Client: The target is a tyrosine-specific protein phosphatase domain-containing protein from Burkholderiales: MRFNNISDTTPEREQRLVRVLSRHAAAKREPLAGEVCVSITNPRQSAPPLEGYADILRLGFHDTDREGGNFTVMSRAHAQAVLEFAAKHKAAPLMVHCEAGASRSVGIGLFLAAWLNRPLLLTATDVLEPNPWVINQLRAAALFRGLSQCDWRLLTCALFGSKDNLAKKTPD

My starting minibinder is: MKEELERLLEEVRNADPDEYDELKKRARKMAAAVNKSDDINEEIPDVQSKIKGALVELAERKRRRQ

Co-folded model of the target and the binder:
């Protein structure tokens, strides 16, 4: 079975999707009505043609987990912008893309689907390597912003790994 | 360093799907070498992104051949 959280789609479920695509697929696709986009490119890379989206957040950072050489990591400011954008558009279908659709956009898509409690549609699951720096930056930004938001216990369990079990199972 | 990455990109584009695991391993080694390099050619990250995209396509071909 594919790892695309939806095997059959009603219009209502489709309106709630968080969808992750490659740059190429994103540029070819006709968006759903009201759909918004988080568009990730490398810094200074030309923007893909994304027509018909109700709003687009464009960010430039590389697929890396450490700063150095030719590489720029996702900043805290980038992560804050993602969360603000998602909160602004919490009722809209959401597409996230990067170049390959396999790492940066997957990290963002996984995080936002969990944070917003929405279905996630990914492409090919056996090649996906969610960028851990992206997830950590989003987690840090969410903690700063989101103590008043949703069930953080479940979100941190899904994203942090083993430490969440300690918080639930071994009361400190 | 760009030239080595462009050669790897071409290899991935022309590869048989059974070569996926080996080529992915080579791409990770190249990414580590690039990260430690002093080469400031801004095209290097763009070529790396293309390699990752080509690997995704190769993996999909591997899955479909099943």
């Amino acid at each position: 079975m594919r790892f695309n959280n939806i095997s059959d789609t009603t219009p209502e479920r489709e309106q709630r999707l968080v969808r992750v695509l490659s740059r190429h697929a994103a540029a070819k696709r006709e968006p759903l009505a009201g759909e918004v986009c988080v568009s990730i490119t490398n810094p200074r890379q030309s923007a893909p043609p994304l027509e018909g989206y109700a709003d687009i957040l464009r960010l430039g950072f590389h697929d890396t987990d450490r700063e150095g050489g030719n590489f720029t990591v996702m900043s805290r400011a980038h992560a804050q912008a993602v969360l603000e954008f998602a909160a602004k558009h919490k009722a809209a279908p959401l597409m996230v893309h990067c170049e390959a659709g396999a790492s940066r956009s997957v990290g963002i898509g996984l995080f936002l689907a969990a944070w917003l409690n929405r279905p996630l549609l990914l492409t090919a699951t056996d090649v996906l390597e969610p960028n851990p720096w992206v997830i950590n930056q989003l987690r840090a930004a969410a903690l700063f912003r989101g103590l008043s938001q949703c069930d953080w216990r479940l979100l941190t369990c899904a994203l942090f790994g083993s430490k969440d079990n300690l918080a639930k199972k071994t009361p400190d | 360093m760009k030239e080595e990455l462009e050669r790897l990109l071409e290899e991935v584009r022309n590869a048989d799907p059974d070569e996926y695991d080996e080529l992915k391993k080579r791409a990770r080694k190249m990414a580590a070498a690039v990260n430690k390099s002093d080469d400031i050619n801004e095209e290097i990250p763009d070529v790396q992104s293309k390699i990752k995209g080509a690997l995704v396509e190769l993996a999909e071909r591997k899955r479909r051949r099943q």

Consultant: All structures and binding effects here are computed predictions, not laboratory measurements.

Client: Binder Pro45, in helix 3, rests against target His62, Asn70 and Phe71, while Ser49 hydrogen-bonds to target Asn42 and touches Glu99. Tighter or looser binding after Pro45His/Ser49Tyr?

Consultant: Looser, by prediction, with no reliable placement on the target. The larger rings may crowd the interface, though either swap could be responsible.

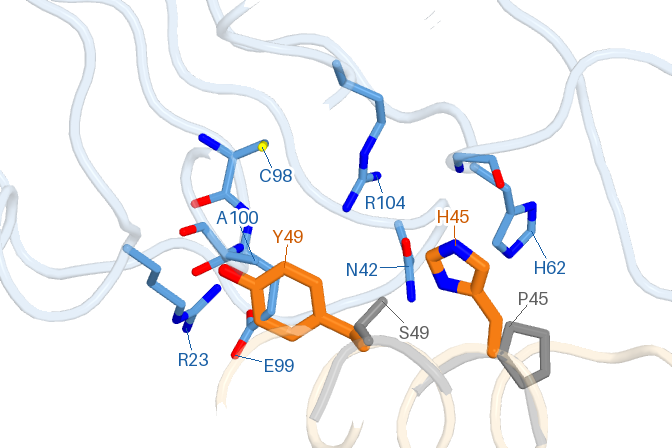
Pro45His/Ser49Tyr overlaid on the parent's pose near target Asn42, His62 and Glu99, with old side chains gray, new ones orange and target residues blue. Only one of the repeated predictions is pictured each time, with dashes for its possible hydrogen bonds; the text follows the consensus of the predictions, so the two can differ.

Client: Lys24, in helix 2, forms a salt bridge with target Glu129, and Glu60 touches target Ala124. Following Lys24Tyr/Glu60Tyr, how does the binder compare with the parent sequence?

Consultant: It is predicted to bind worse, and its position becomes uncertain. Tyrosine cannot replace lysine's charge pairing, which may contribute.

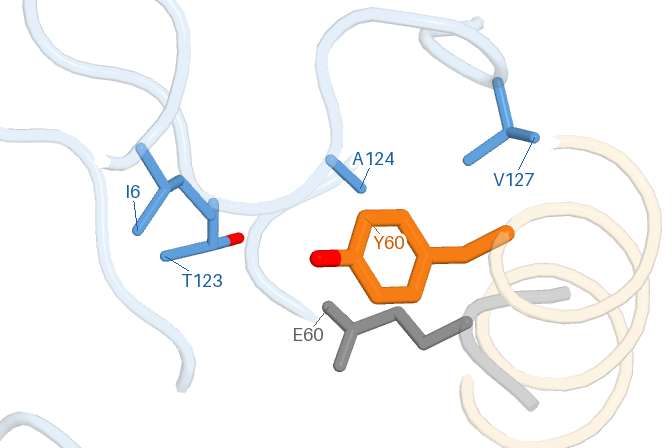
Glu60Tyr near target Thr123, Ala124 and Val127.

Client: Loop residue Ile40 grazes target Asn70, and Asp46 hydrogen-bonds to target Asn42. Is the Ile40Met/Asp46Ser variant a stronger binder?

Consultant: No, it is modelled as weaker, without a dependable pose. Serine may be too short to keep aspartate's hydrogen bond.

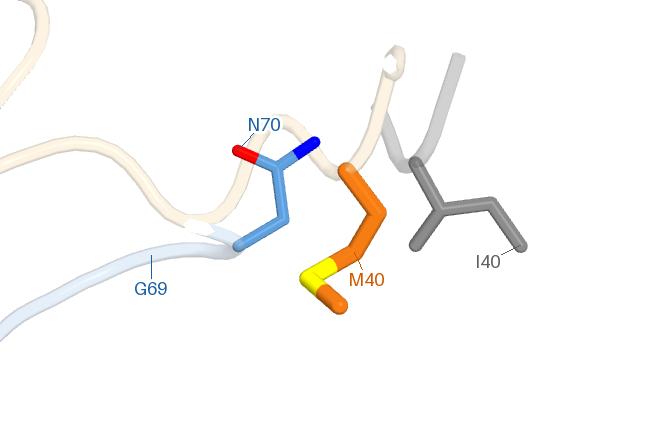
Ile40Met near target Gly69 and Asn70.

Client: Binder Lys52 pairs with target Asp63 and touches Ala100, Ala59 meets target Val127, Ile44 brushes target Asn70, and Arg63 has no lasting partner. With Ile44Leu/Lys52Leu/Ala59Met/Arg63Ile, does the binder hold on differently?

Consultant: Yes, its predicted hold weakens, and no clear arrangement emerges. Removing the positive charge facing target Asp63 is one plausible cause.

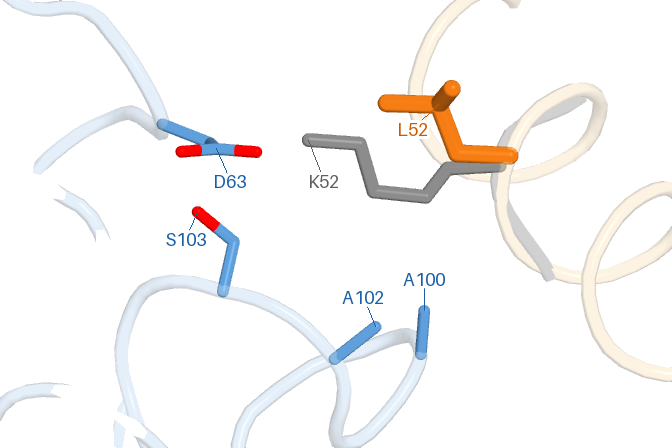
Lys52Leu overlaid on the parent's pose near target Asp63 and Ala100.

Client: Asn35, in helix 2, lightly touches target Arg66 and Phe71, and binder Glu42 pairs with target Arg44. Tighter or looser after Asn35Arg/Glu42Ala?

Consultant: Much tighter, by prediction, so this becomes the parent sequence. Arg35 lies against target Phe71 and hydrogen-bonds to Arg66's backbone, despite the neighboring positive charges. Ala42 gives up the salt bridge, while Lys52 gains one with target Glu129. Arginine's reach may help, but the swaps' effects cannot be separated.

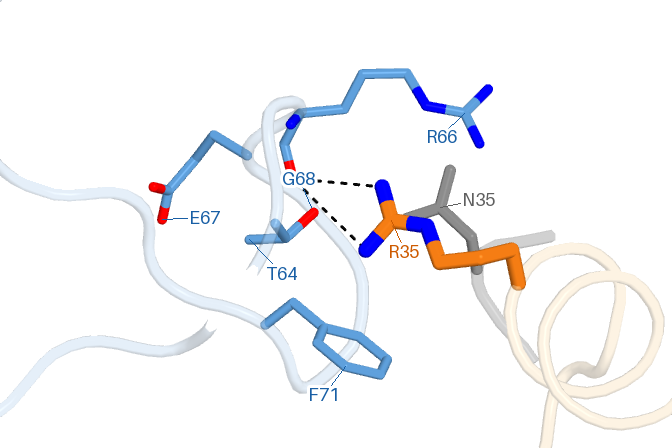
Asn35Arg near target Arg66 and Phe71.

Client: In helix 3, Gln48 skims target Phe71, and Lys50 skims target Glu99. How does Gln48Phe/Lys50His compare with the parent?

Consultant: It is expected to bind far worse, with no trustworthy pose. Such faint original contacts do not explain the drop.

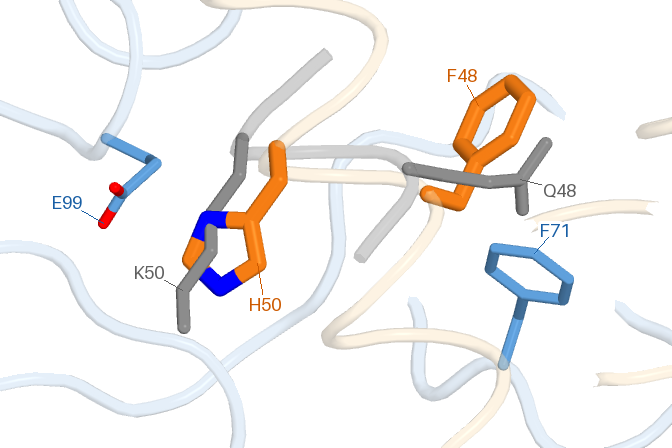
Gln48Phe/Lys50His near target Phe71 and Glu99.

Client: Loop residue Ser37 has no stable contact. Pro45 meets target His62, Asn70 and Phe71, its backbone bonding to Asn42, while Lys50 and Gly53 graze target Glu99 and Ala100, respectively. Is Ser37Asp/Pro45Leu/Lys50Leu/Gly53Ala stronger?

Consultant: Yes, it is predicted to be stronger and becomes the parent. The binder shifts: Leu45 nestles against target His62, Thr64 and Phe71, Leu50 against Glu99, and Ala53 against Glu99 and Ala100. The backbones of binder Asp37 and Arg35 bond to target Arg66, although binder Arg28 loses its bridge to target Glu129. Better nonpolar packing probably helps, and leucine and alanine generally suit helices better than proline and glycine.

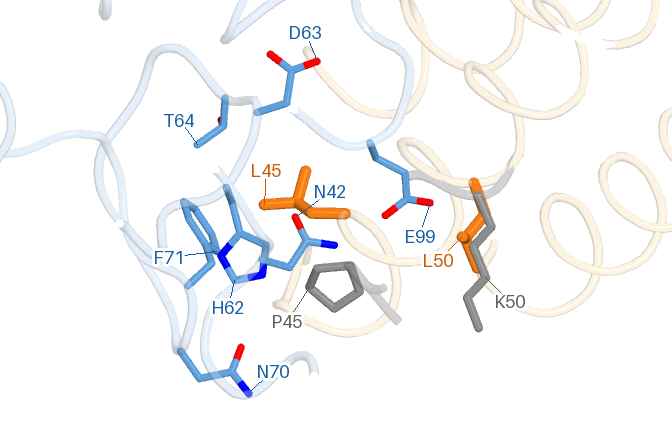
Pro45Leu/Lys50Leu near target His62, Thr64, Phe71 and Glu99.

Client: Arg35 now pairs with target Asp65 and bonds through its backbone to Arg66, which binder Asp38 brushes. Does Arg35Phe/Asp38Thr change the hold?

Consultant: Yes, the computed hold weakens. Phe35 keeps the backbone bond but loses the salt bridge, and Thr38 remains peripheral. A hydrophobic ring may suit this charged target loop poorly.

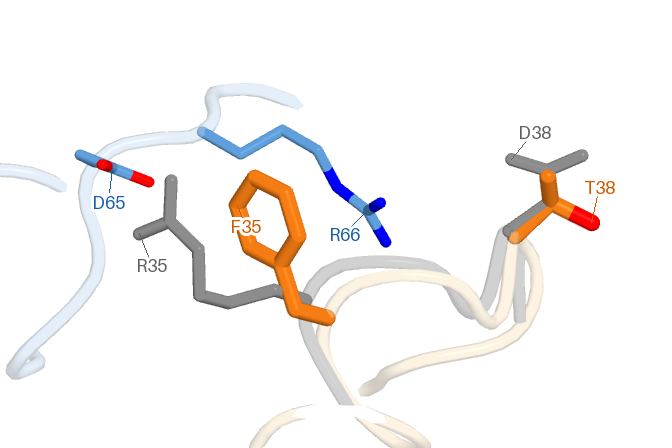
Arg35Phe/Asp38Thr near target Asp65 and Arg66.

Client: Besides Arg35's contacts, Asp37's backbone bonds to target Arg66, Ile40 rests on target Arg66 and Phe71, and Lys62 has no regular partner. Tighter or looser after Arg35Asn/Asp37Ser/Ile40Leu/Lys62Arg?

Consultant: Neither, really, in the prediction, so the parent stays. Both backbone bonds persist, Leu40 packs like isoleucine, and Arg62 remains unengaged. The bridge to target Asp65 appears dispensable, though gains such as binder Arg28 pairing with target Glu129 could compensate.

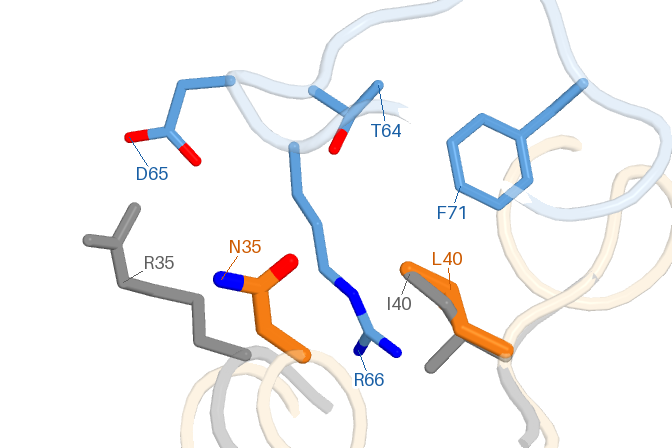
Arg35Asn/Ile40Leu near target Asp65, Arg66 and Phe71.

Client: Lys52 bridges target Asp63 and Glu129 and touches Ala100 and Ala102, while binder Arg63 pairs with target Asp126. How does Lys52Tyr/Arg63Gly compare?

Consultant: It is predicted to bind worse. Tyr52 makes only glancing contacts and Gly63 no lasting ones. Binder Tyr20 and Lys24 engage target Asp126, apparently without making up for the lost charge pairs.

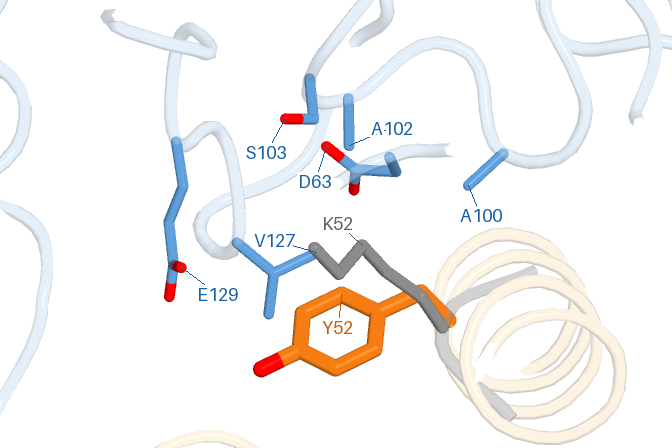
Lys52Tyr near target Asp63, Ala100 and Glu129.

Client: Is Asp37Gln/Lys52Arg stronger, given Asp37's backbone bond to target Arg66 and Lys52's bridges to target Asp63 and Glu129?

Consultant: No, it is modelled as weaker. Gln37 loses contact, and Arg52 keeps target Asp63 but not Glu129. Either loss could matter; positive charge alone may not suffice without lysine's geometry.

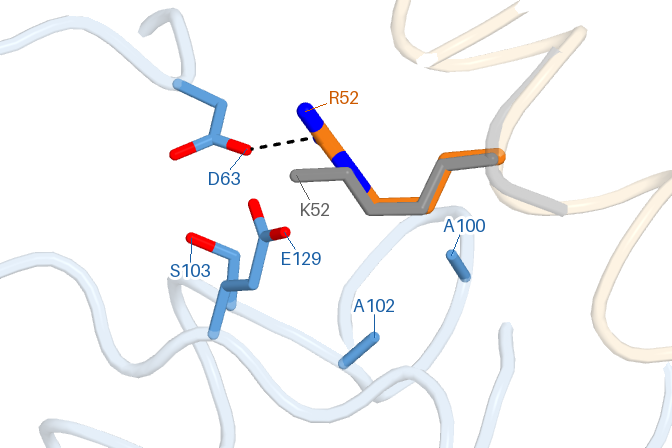
Lys52Arg near target Asp63 and Glu129.

Client: Tyr20, in helix 2, just reaches target Asp126 and Val127, and loop residue Asn41 skims target Asn70 and Phe71. Does Tyr20Phe/Asn41Thr alter the hold?

Consultant: Yes, it is predicted to hold on better and becomes the parent. Phe20 settles onto target Asp126 and Val127, while Thr41 stays marginal. Binder Val56 and Ala59 gain contacts with that same patch, and Glu43 bonds to target Asn70. Dropping the hydroxyl may let the ring sit closer, though Thr41 could contribute.

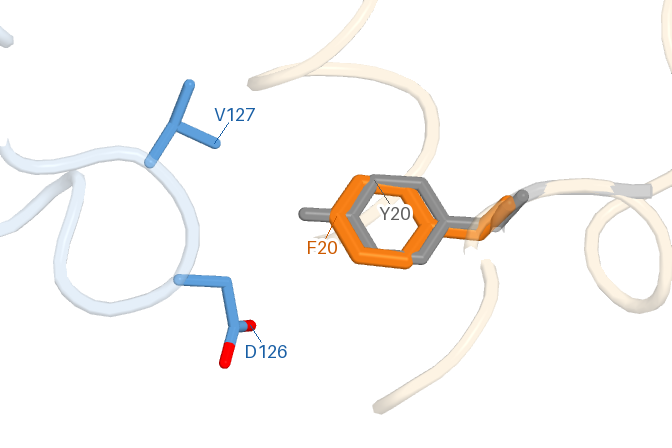
Tyr20Phe near target Asp126 and Val127.

Client: Leu45 sits against target His62, Thr64 and Phe71, and Val56 against target Ala100, Ala124 and Val127. Tighter or looser after Leu45Tyr/Val56Ile?

Consultant: Much looser, by prediction, with no convincing placement. Both swaps add bulk where the fit may already be snug.

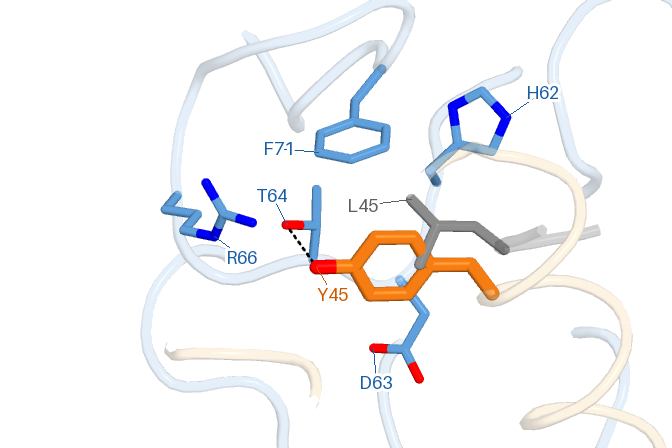
Leu45Tyr near target His62, Thr64 and Phe71.

Client: How does Leu45Ser/Ser49Tyr compare? It changes that same leucine and the serine bonded to target Asn42 beside Glu99.

Consultant: It is expected to bind far worse, and the pose is unresolved. Ser45 offers little nonpolar surface, and Tyr49 may not fit. Both variants with Tyr49 fare poorly, but neither isolates it.

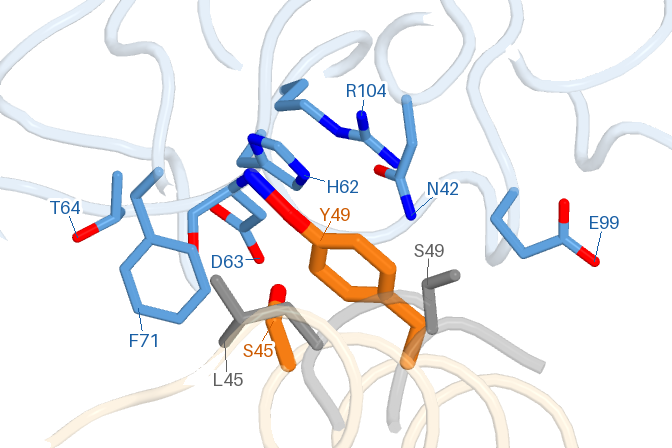
Leu45Ser/Ser49Tyr near target Asn42, Phe71 and Glu99.

Client: Binder Arg28 and Arg63 pair with target Glu129 and Asp126, respectively. Ala42 touches target Asn70 and Phe71, its backbone bonding to Asn70, near Leu45's patch. Is Arg28His/Ala42Ser/Leu45Trp/Arg63His stronger?

Consultant: No, it is predicted to be far weaker. The histidines turn salt bridges into hydrogen bonds, Ser42 disengages, and Trp45 keeps target His62 and Phe71 but loses Thr64. The binder shifts, and its Asp37 and Ile40 leave target Arg66, though its Asp38 pairs there instead. Tryptophan's bulk and the weaker charge pairing may both contribute.

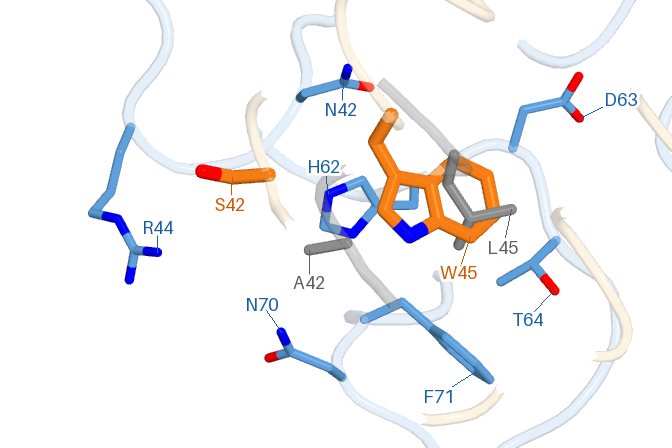
Ala42Ser/Leu45Trp near target His62, Thr64, Asn70 and Phe71.

Client: In helix 3, Leu55 leans on target Val127, and Glu57 on target His24. Does Leu55Ala/Glu57Gln change the hold?

Consultant: Yes, the modelled hold drops sharply, leaving the pose uncertain. Alanine probably covers less of target Val127, and glutamine removes a charge beside His24.

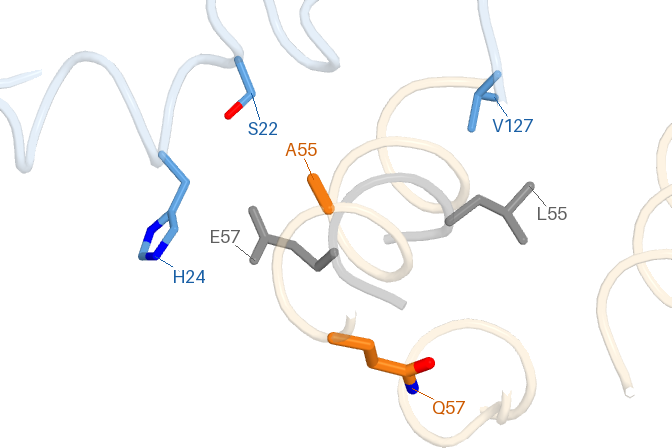
Leu55Ala/Glu57Gln overlaid on the parent's pose near target His24 and Val127.

Client: Leu45 meets target Phe71, Ser49 bonds to target Asn42, Lys52 bridges target Asp63 and Glu129, and Ala59 touches target Asp126. Tighter or looser after Leu45Lys/Ser49Pro/Lys52Arg/Ala59Val?

Consultant: Far looser, by prediction, with no reliable arrangement. Proline may disrupt helix 3, and Lys45 puts a charge where leucine packs.

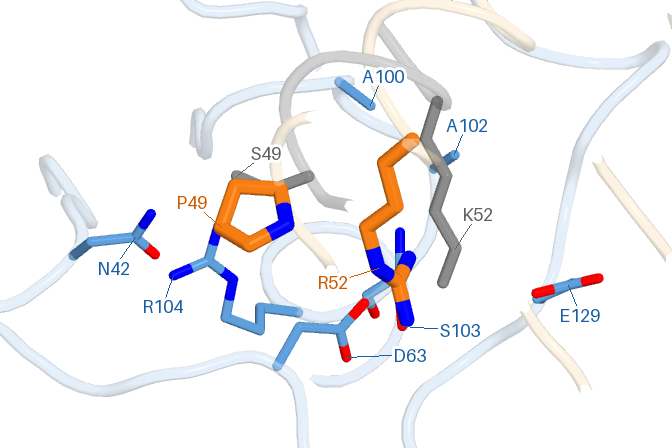
Ser49Pro/Lys52Arg overlaid on the parent's pose near target Asn42, Asp63 and Glu129.

Client: With Glu57 against target His24 and Arg63 paired with target Asp126, how does Glu57Tyr/Arg63Lys compare?

Consultant: It is predicted to bind much worse. Tyr57 still touches target His24, but Lys63 finds no steady partner. The binder shifts, and its Phe20 and Lys24 lose target Asp126. Arginine's reach may help secure that region, though Tyr57 could also cause the shift.

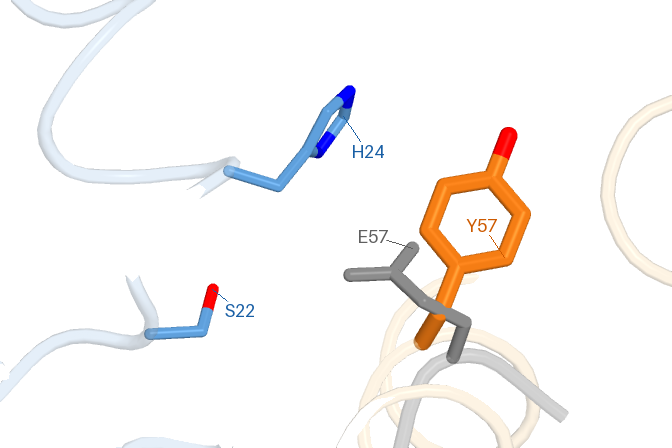
Glu57Tyr near target Ser22 and His24.

Client: Ala42 lies against target Asn70 and Phe71, and Glu57 against target His24. Is Ala42Gly/Glu57Arg stronger?

Consultant: No, it is computed to be far weaker. Gly42 keeps the backbone bond to target Asn70 but loses the packing. Arg57 hydrogen-bonds to target His24, yet binder Phe20 and Lys24 again lose target Asp126. Every variant replacing Glu57 fares much worse, suggesting glutamate matters, although each carries another swap.

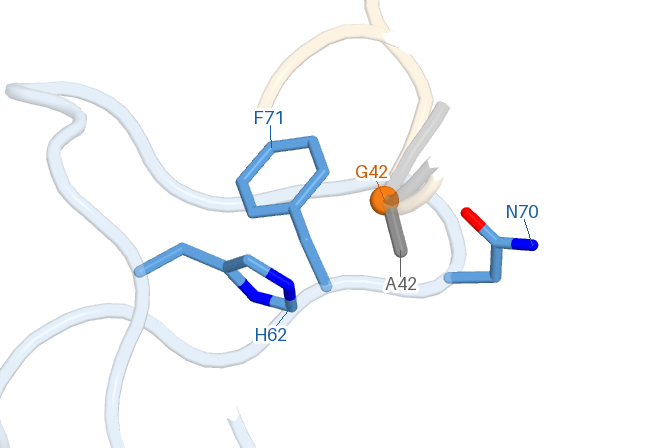
Ala42Gly near target Asn70 and Phe71.

Client: Which design comes out best overall?

Consultant: The one carrying Tyr20Phe/Asn35Arg/Ser37Asp/Asn41Thr/Glu42Ala/Pro45Leu/Lys50Leu/Gly53Ala. It is predicted to bind far better than the start, with a confidently modelled interface.

Its sequence is: MKEELERLLEEVRNADPDEFDELKKRARKMAAAVRKDDDITAEILDVQSLIKAALVELAERKRRRQ

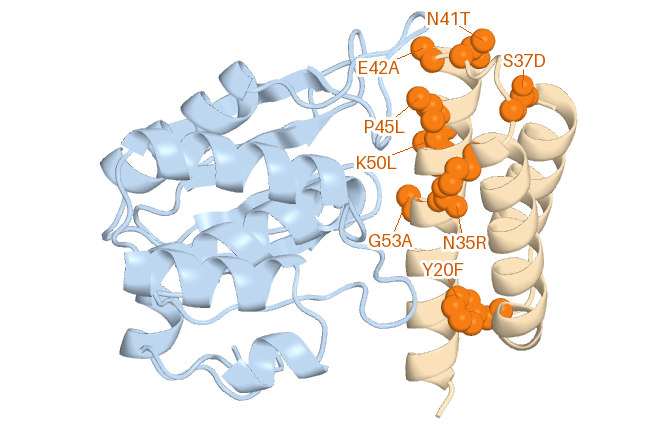
The final complex, with the target pale blue, the binder pale orange and side chains differing from the start as orange spheres.

Client: What does this target want from a binder?

Consultant: The predictions favor a helix 3 with closely fitted nonpolar side chains: Ala42 and Leu45 around target Phe71, Leu50 and Ala53 by target Glu99, and Leu55 and Val56 at target Val127, joined by Phe20 from helix 2.

They also favor Lys52 between target Asp63 and Glu129, Arg28 facing target Glu129, and Arg63 facing target Asp126. Binder Asp46 and Ser49 supply short polar side chains for target Asn42, and Glu57 sits beside target His24. Binder positions 35 and 37 hold target Arg66 through their backbones and tolerate some polar alternatives.

The predictions argue against aromatic or polar replacements for Leu45, tyrosine or proline at 49, and replacing Lys52, Glu57 or Arg63. Because swaps always come in groups, each preference is an inference.